# Editing a minibinder against an Idiomarina pyrophosphokinase

The target is 2-amino-4-hydroxy-6-hydroxymethyldihydropteridine pyrophosphokinase from Idiomarina.

Target sequence: MTNYYIGLGSNQQHPEHQLLQALQAIKQLPDSRLLAHSGFYQSAPMGPQDQPDYINAVAAVASTLAPFALLQQLQHIEQQQGRVRDRRWGERTLDLDILLSDAIVLRHPRLNIPHIGLTERDFALLPLLEIAPQARLPNGKALQAFTSTVPDYQLNMLISAAEIAQRLQESQ

Starting minibinder sequence: MLRIIYRRFKDEEDAERELARLMERLDPSVQIVVEQISDDDDDDDDDWFVIRIRPLDDPDDDDDR

However plausible they look, the structures and binding effects described here are all predicted, not measured.

## 1. Phe49Tyr

Phe49Tyr adds a hydroxyl to a ring on the binder's third strand that rests against target His108. Here's what the edit is predicted to do: it leaves affinity about unchanged. The tyrosine meets the same histidine, so the hydroxyl seems to add little. The starting design remains the parent sequence, the best so far and the basis for the next mutant.

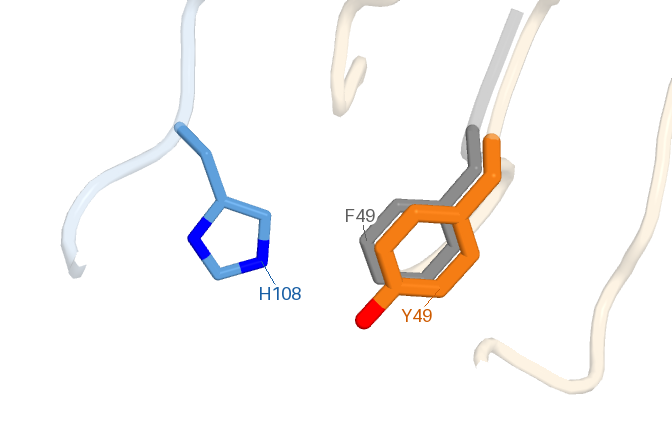
Phe49Tyr beside target His108, with the old side chain gray, the new one orange and the target blue. Only one of the repeated predictions is pictured each time, with dashes for its possible hydrogen bonds; only those that persist from model to model count as bonds in the text.

## 2. Leu19Trp and Gln36Thr

Leu19, on the binder's helix, contacts target Ala66 and Pro67, while Gln36, on its second strand, hydrogen-bonds to target Arg107 and His108 and leans on Pro109. This mutant is predicted to engage the target far less strongly than the parent sequence does. It cannot be placed reliably, so crowding by tryptophan and lost reach with threonine are only guesses.

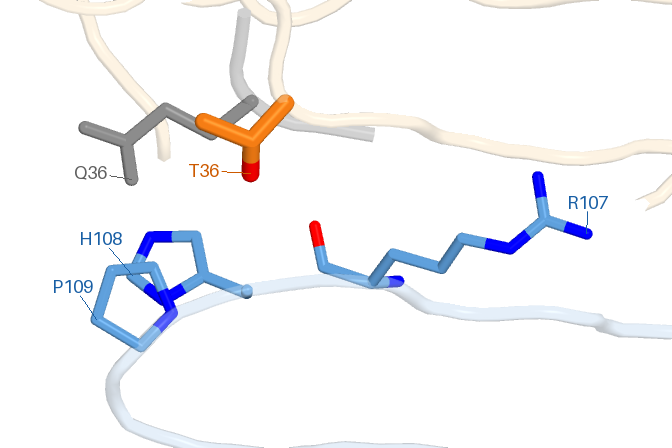
Gln36Thr laid onto the parent's pose, near target Arg107, His108 and Pro109.

## 3. Glu16Trp and Leu19Met

Both edits fall on the binder's helix, where Glu16 lies against target Phe68 and Leu19 against Ala66 and Pro67. Once they are made, the modelled interaction is severely undermined. No dependable binding mode emerges. This patch may fit too closely to accept reshaping, but either edit could be responsible.

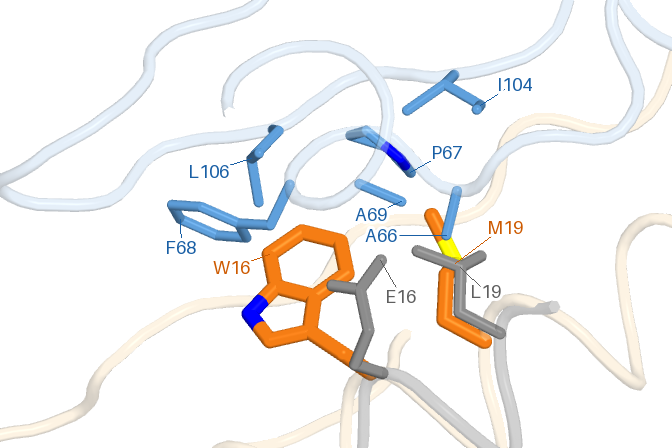
Glu16Trp and Leu19Met with target Ala66 to Ala69, Ile104 and Leu106.

## 4. Glu12Asp and Val33Phe

The binder's helical Glu12 makes a salt bridge with target Arg110 and a hydrogen bond to His108; its second-strand Val33 touches target Val105. For this mutant, the interface is predicted to bind worse. The geometry is uncertain, though aspartate may be too short to reach those partners, or phenylalanine too bulky for valine's place.

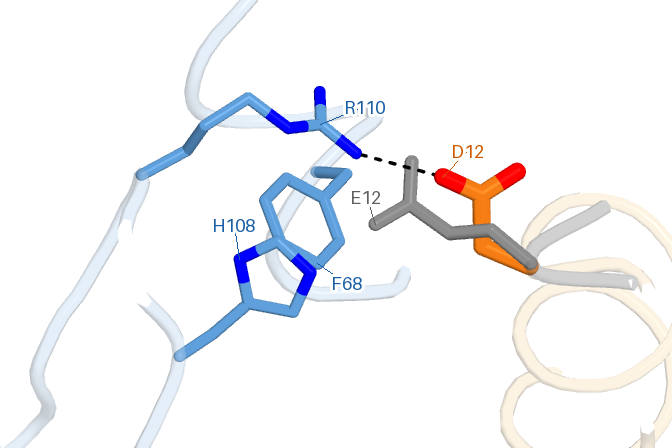
Glu12Asp with target Phe68, His108 and Arg110.

## 5. Glu12Met and Ala20Phe

Glu12Met removes the charge that pairs with target Arg110, and Ala20Phe enlarges a helix residue that only grazes target Ala66. Assuming the binder acquires both, the complex is expected to be much less stable. Without a trustworthy structure, I cannot separate the lost salt bridge from a possible clash by the new ring.

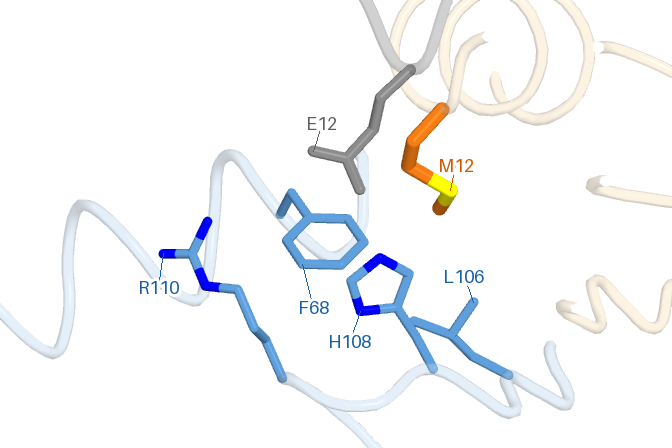
Glu12Met with target Phe68, Leu106, His108 and Arg110.

## 6. Gln31Ser and Ile32Ala

On the binder's second strand, Gln31 contacts target Pro138, and Ile32 pairs its backbone with target Ala103 and Val105. Here's what trimming both side chains does: it sharply lowers predicted affinity. The binder's placement becomes unclear. Alanine can make the same backbone bonds, but it favors strands less than isoleucine does and might loosen the pairing edge.

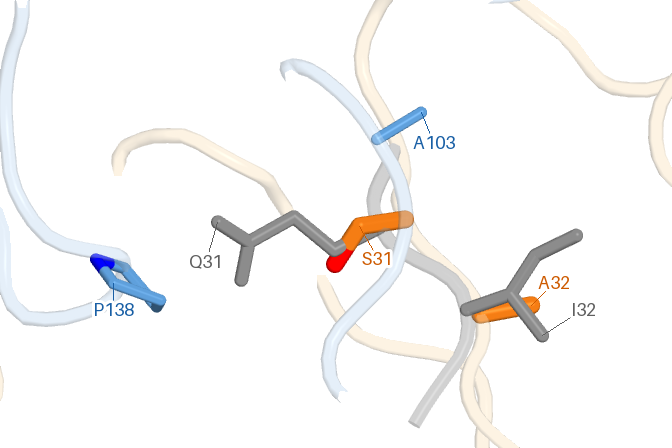
Gln31Ser and Ile32Ala laid onto the parent's pose, near target Ala103 and Pro138.

## 7. Glu16Val and Arg52Lys

Binder Glu16 touches target Phe68, and Arg52, on the binder's third strand, sits near the like charge of target Arg107. In the prediction, this mutant engages the target less strongly than the parent sequence. Its contacts are unresolved. Valine is a poor helix former and lysine keeps the positive charge, so the pair may strain the helix without easing any repulsion.

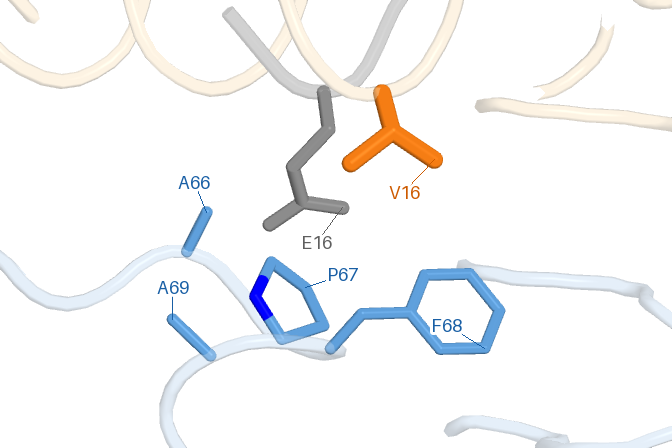
Glu16Val with target Ala66, Pro67, Phe68 and Ala69.

## 8. Gln36Phe and Asp57Pro

Binder Gln36 pairs with the backbone of target Arg107, hydrogen-bonds to His108 and lies against His108 and Pro109. Asp57, in a binder loop, has no lasting contact. Once both edits are made, the computed interaction is strengthened, and this mutant becomes the parent sequence.

Phe36 keeps the backbone bond and the packing, while Pro57 settles against target Pro138, Asn139 and Gly140. Binder Pro59 now reaches target Arg136, and binder Glu16 bonds to the backbone of target Ala69. The wider footprint probably outweighs the hydrogen bonds to His108 lost from binder positions 12 and 36, though neither edit can take sole credit.

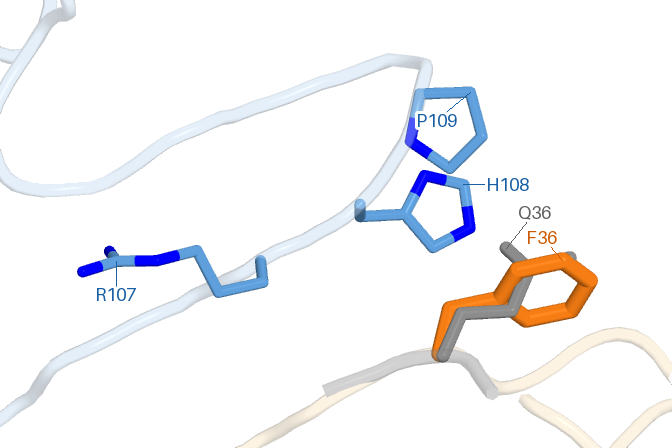
Gln36Phe with target Arg107, His108 and Pro109.

## 9. Glu16Arg and Ile32Glu

Binder Glu16 now hydrogen-bonds to the backbone of target Phe68 and Ala69, while binder Ile32 still pairs with target Ala103 and Val105. For this mutant, the modelled interface binds far worse, with no well-defined arrangement. A carboxylate suits the free backbone amides at the start of a helix, a role arginine cannot fill. A charge at position 32 may also unsettle the binder's strand.

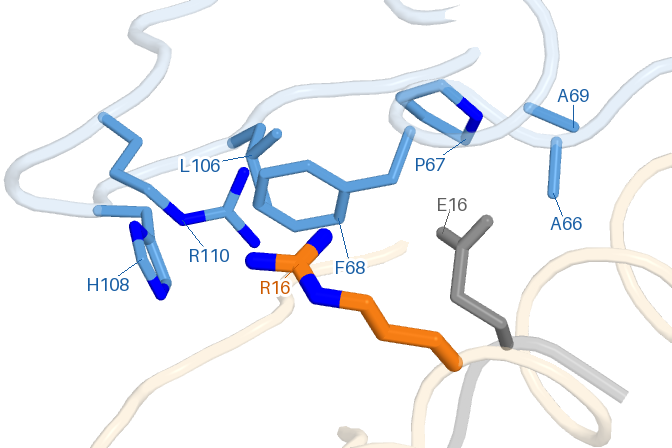
Glu16Arg laid onto the parent's pose, near target Ala66 to Ala69, His108 and Arg110.

## 10. Glu16Trp and Met23Trp

Binder Glu16 caps that target helix. Further along the binder's helix, Met23 makes a backbone bond to target Met1 and nestles among Tyr4, Thr64, Leu65, Ala66 and Ile104. Assuming both become tryptophan, the complex is predicted to be much less stable.

Trp23 makes broad contact, including hydrogen bonds to the backbone of target Thr64 and Leu65. Trp16, however, abandons the cap for target His108, and binder Leu19 trades target Ala66 for Ile104. I suspect the new contacts cannot repay a lost cap and a shifted helix.

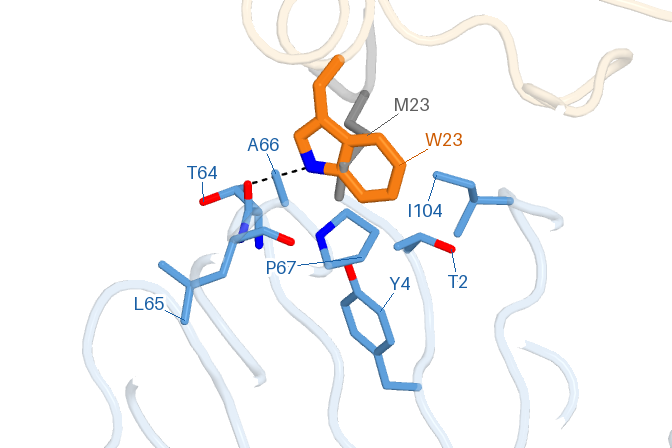
Met23Trp with target Thr2, Tyr4, Thr64 to Pro67 and Ile104.

## 11. Glu24Asp and Pro59Phe

The binder's helical Glu24 just brushes target Met1, and its loop residue Pro59 rests on target Arg136. Here's what these edits do: they keep predicted affinity about the same, so neither is retained. Asp24 stays marginal, while Phe59 touches target Gly140 as well as Arg136. Both sites may be too peripheral for these changes to matter.

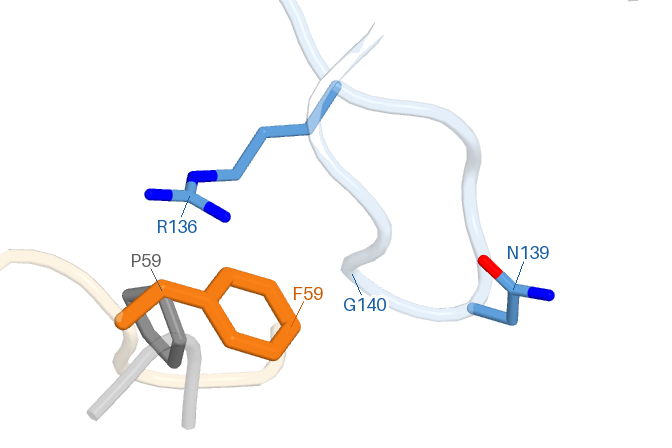
Pro59Phe with target Arg136, Asn139 and Gly140.

## 12. Glu16Tyr and Gln31Leu

Binder Glu16 bonds to target Phe68 and Ala69, whereas binder Gln31 now only skims target Ala103, Val105 and Pro138. This mutant is computed to engage the target less strongly than the parent sequence. Leu31 sits more snugly on Ala103 and Pro138, but Tyr16 touches Phe68 without the backbone bonds, and binder Phe49 leaves target His108. Losing the cap is again a plausible cost.

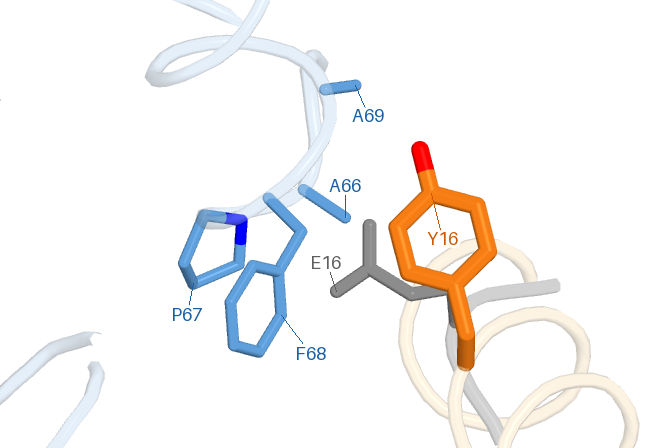
Glu16Tyr with target Ala66, Pro67, Phe68 and Ala69.

## 13. Met23Tyr and Phe36Val

Binder Met23 occupies the patch around target Leu65 and Ile104, and binder Phe36 covers target His108 and Pro109. Once these edits are made, the predicted interaction is greatly weakened. The model offers no reliable placement. A rigid tyrosine may fit poorly where methionine can bend, and valine may cover too little surface.

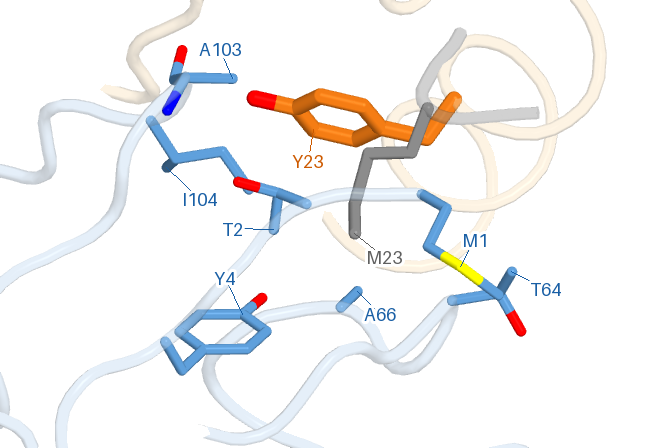
Met23Tyr laid onto the parent's pose, near target residues including Met1, Tyr4, Thr64 and Ile104.

## 14. Asp58Tyr

Asp58 lies between the binder's loop prolines and makes no persistent contact with the target. With tyrosine there, the interface is predicted to bind much as before, and the parent sequence stands. Binder Glu12 regains its hydrogen bond to target His108, but Tyr58 finds no steady partner, which probably explains the indifference.

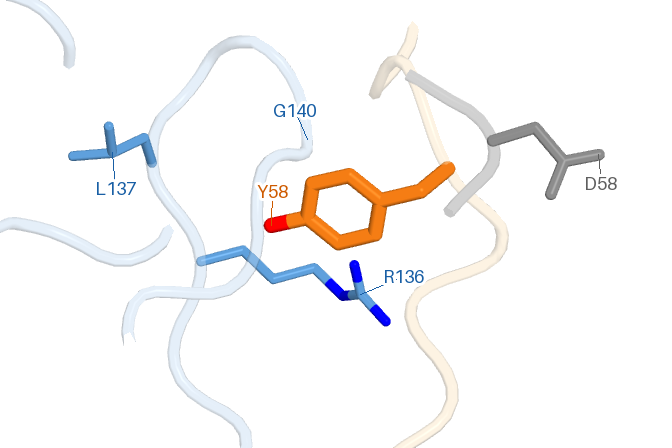
Asp58Tyr with target Arg136, Leu137 and Gly140.

## 15. Phe36Glu and Pro59Trp

Binder Phe36 lies over target His108 and Pro109, and binder Pro59 against target Arg136. Assuming the binder acquires both edits, the complex is expected to be far less stable. Its structure is uncertain. Since position 59 tolerated phenylalanine, I suspect the charge replacing the ring at 36, although the larger tryptophan could contribute.

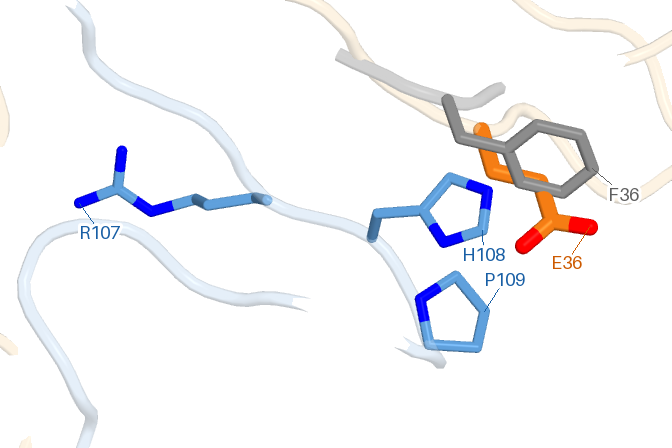
Phe36Glu with target Arg107, His108 and Pro109.

## 16. Glu35Asp

Glu35, on the binder's second strand, lies against target Arg107 but no longer makes the salt bridge it had in the starting design. Here's what shortening it does: it raises predicted affinity, and the edit joins the parent sequence. Asp35 restores the salt bridge, probably because the shorter, less flexible side chain holds its carboxylate in a better position.

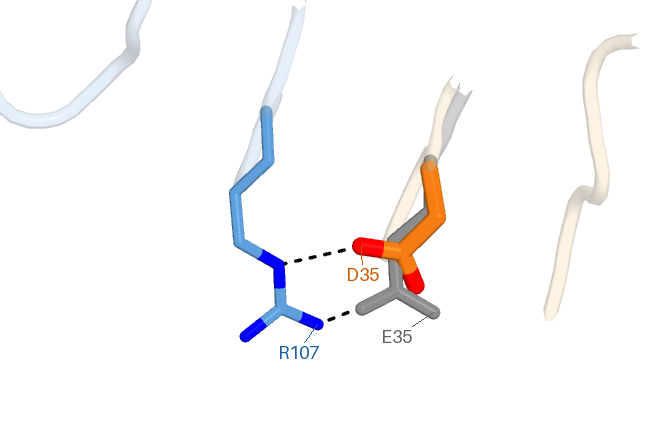
Glu35Asp with target Arg107.

## 17. Arg7Lys and Leu56Lys

Arg7, on the binder's first strand, has no regular partner on the target, and its loop residue Leu56 makes only glancing contact with target Asp102. This mutant is predicted to engage the target more strongly than the parent sequence, and replaces it.

Lys56 hydrogen-bonds to the backbone of Asp102, while binder Met23 and Gln31 lose packing against target Tyr4 and Ala103, respectively. Lys7 stays out of the interface, so the new bond is a reasonable explanation, but the edits are not tested separately.

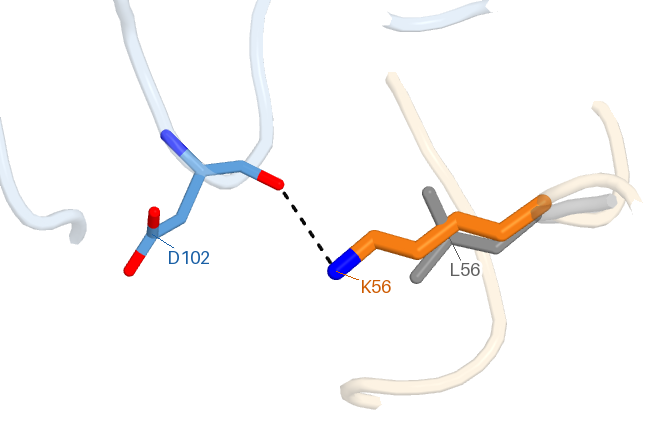
Leu56Lys with target Asp102.

## 18. Trp48Tyr and Asp60Gly

Neither Trp48, on the binder's third strand, nor Asp60, in its loop, contacts the target consistently. Once both edits are made, the modelled interaction is essentially preserved, and the parent sequence is kept. The replacements find no steady contact either, presumably why little changes.

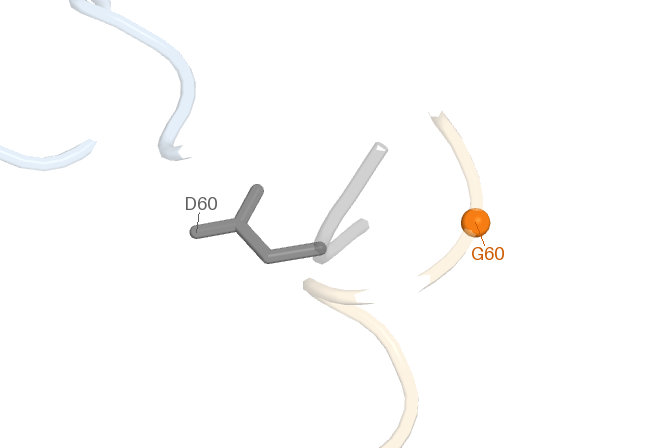
Asp60Gly with the parent laid onto the new pose and no target residue close enough to draw.

## What this target wants from a binder

The best design is mutant 17, which carries Arg7Lys, Glu35Asp, Gln36Phe, Leu56Lys and Asp57Pro. It is predicted to bind far better than the starting design, and its interface is modelled with confidence.

Final sequence: MLRIIYKRFKDEEDAERELARLMERLDPSVQIVVDFISDDDDDDDDDWFVIRIRPKPDPDDDDDR

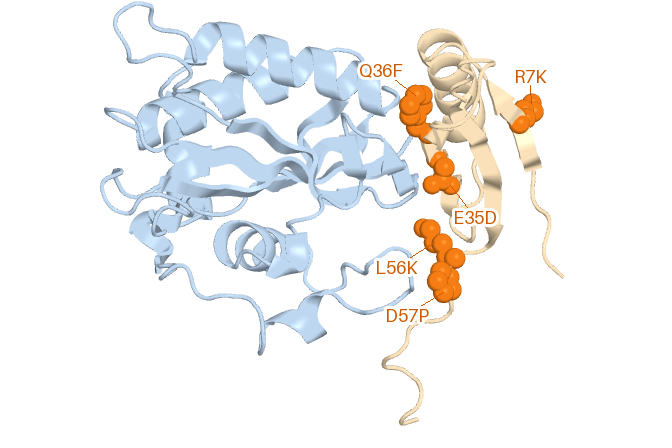
The final complex, with the target pale blue, the binder pale orange and side chains that differ from the start as orange spheres.

The predictions favor a binder strand whose residues 32, 34 and 36 pair with the backbone of target Ala103, Val105 and Arg107. The best version has branched hydrophobic residues at 32 to 34, aspartate at 35 for target Arg107, and phenylalanine at 36 over target His108 and Pro109. Either phenylalanine or tyrosine at binder position 49 also suits His108.

On the binder's helix, they favor Glu12 for target Arg110, Glu16 to cap the target helix at Phe68 and Ala69, and nonaromatic hydrophobic residues, Leu19 and Met23, for the surface around target Leu65, Pro67 and Ile104. In the binder's loop, Lys56 donates a hydrogen bond to target Asp102, and Pro57 fits against target Pro138 to Gly140.

They argue against replacing either of those glutamates, putting large rings at binder positions 19, 20 or 23, or placing small or acidic residues at 32 or 36. Those warnings all come from paired edits, so blame at any one position is tentative. The edits tried at 24, 48, 58 and 60, at or beyond the rim of the interface, offer little predicted gain.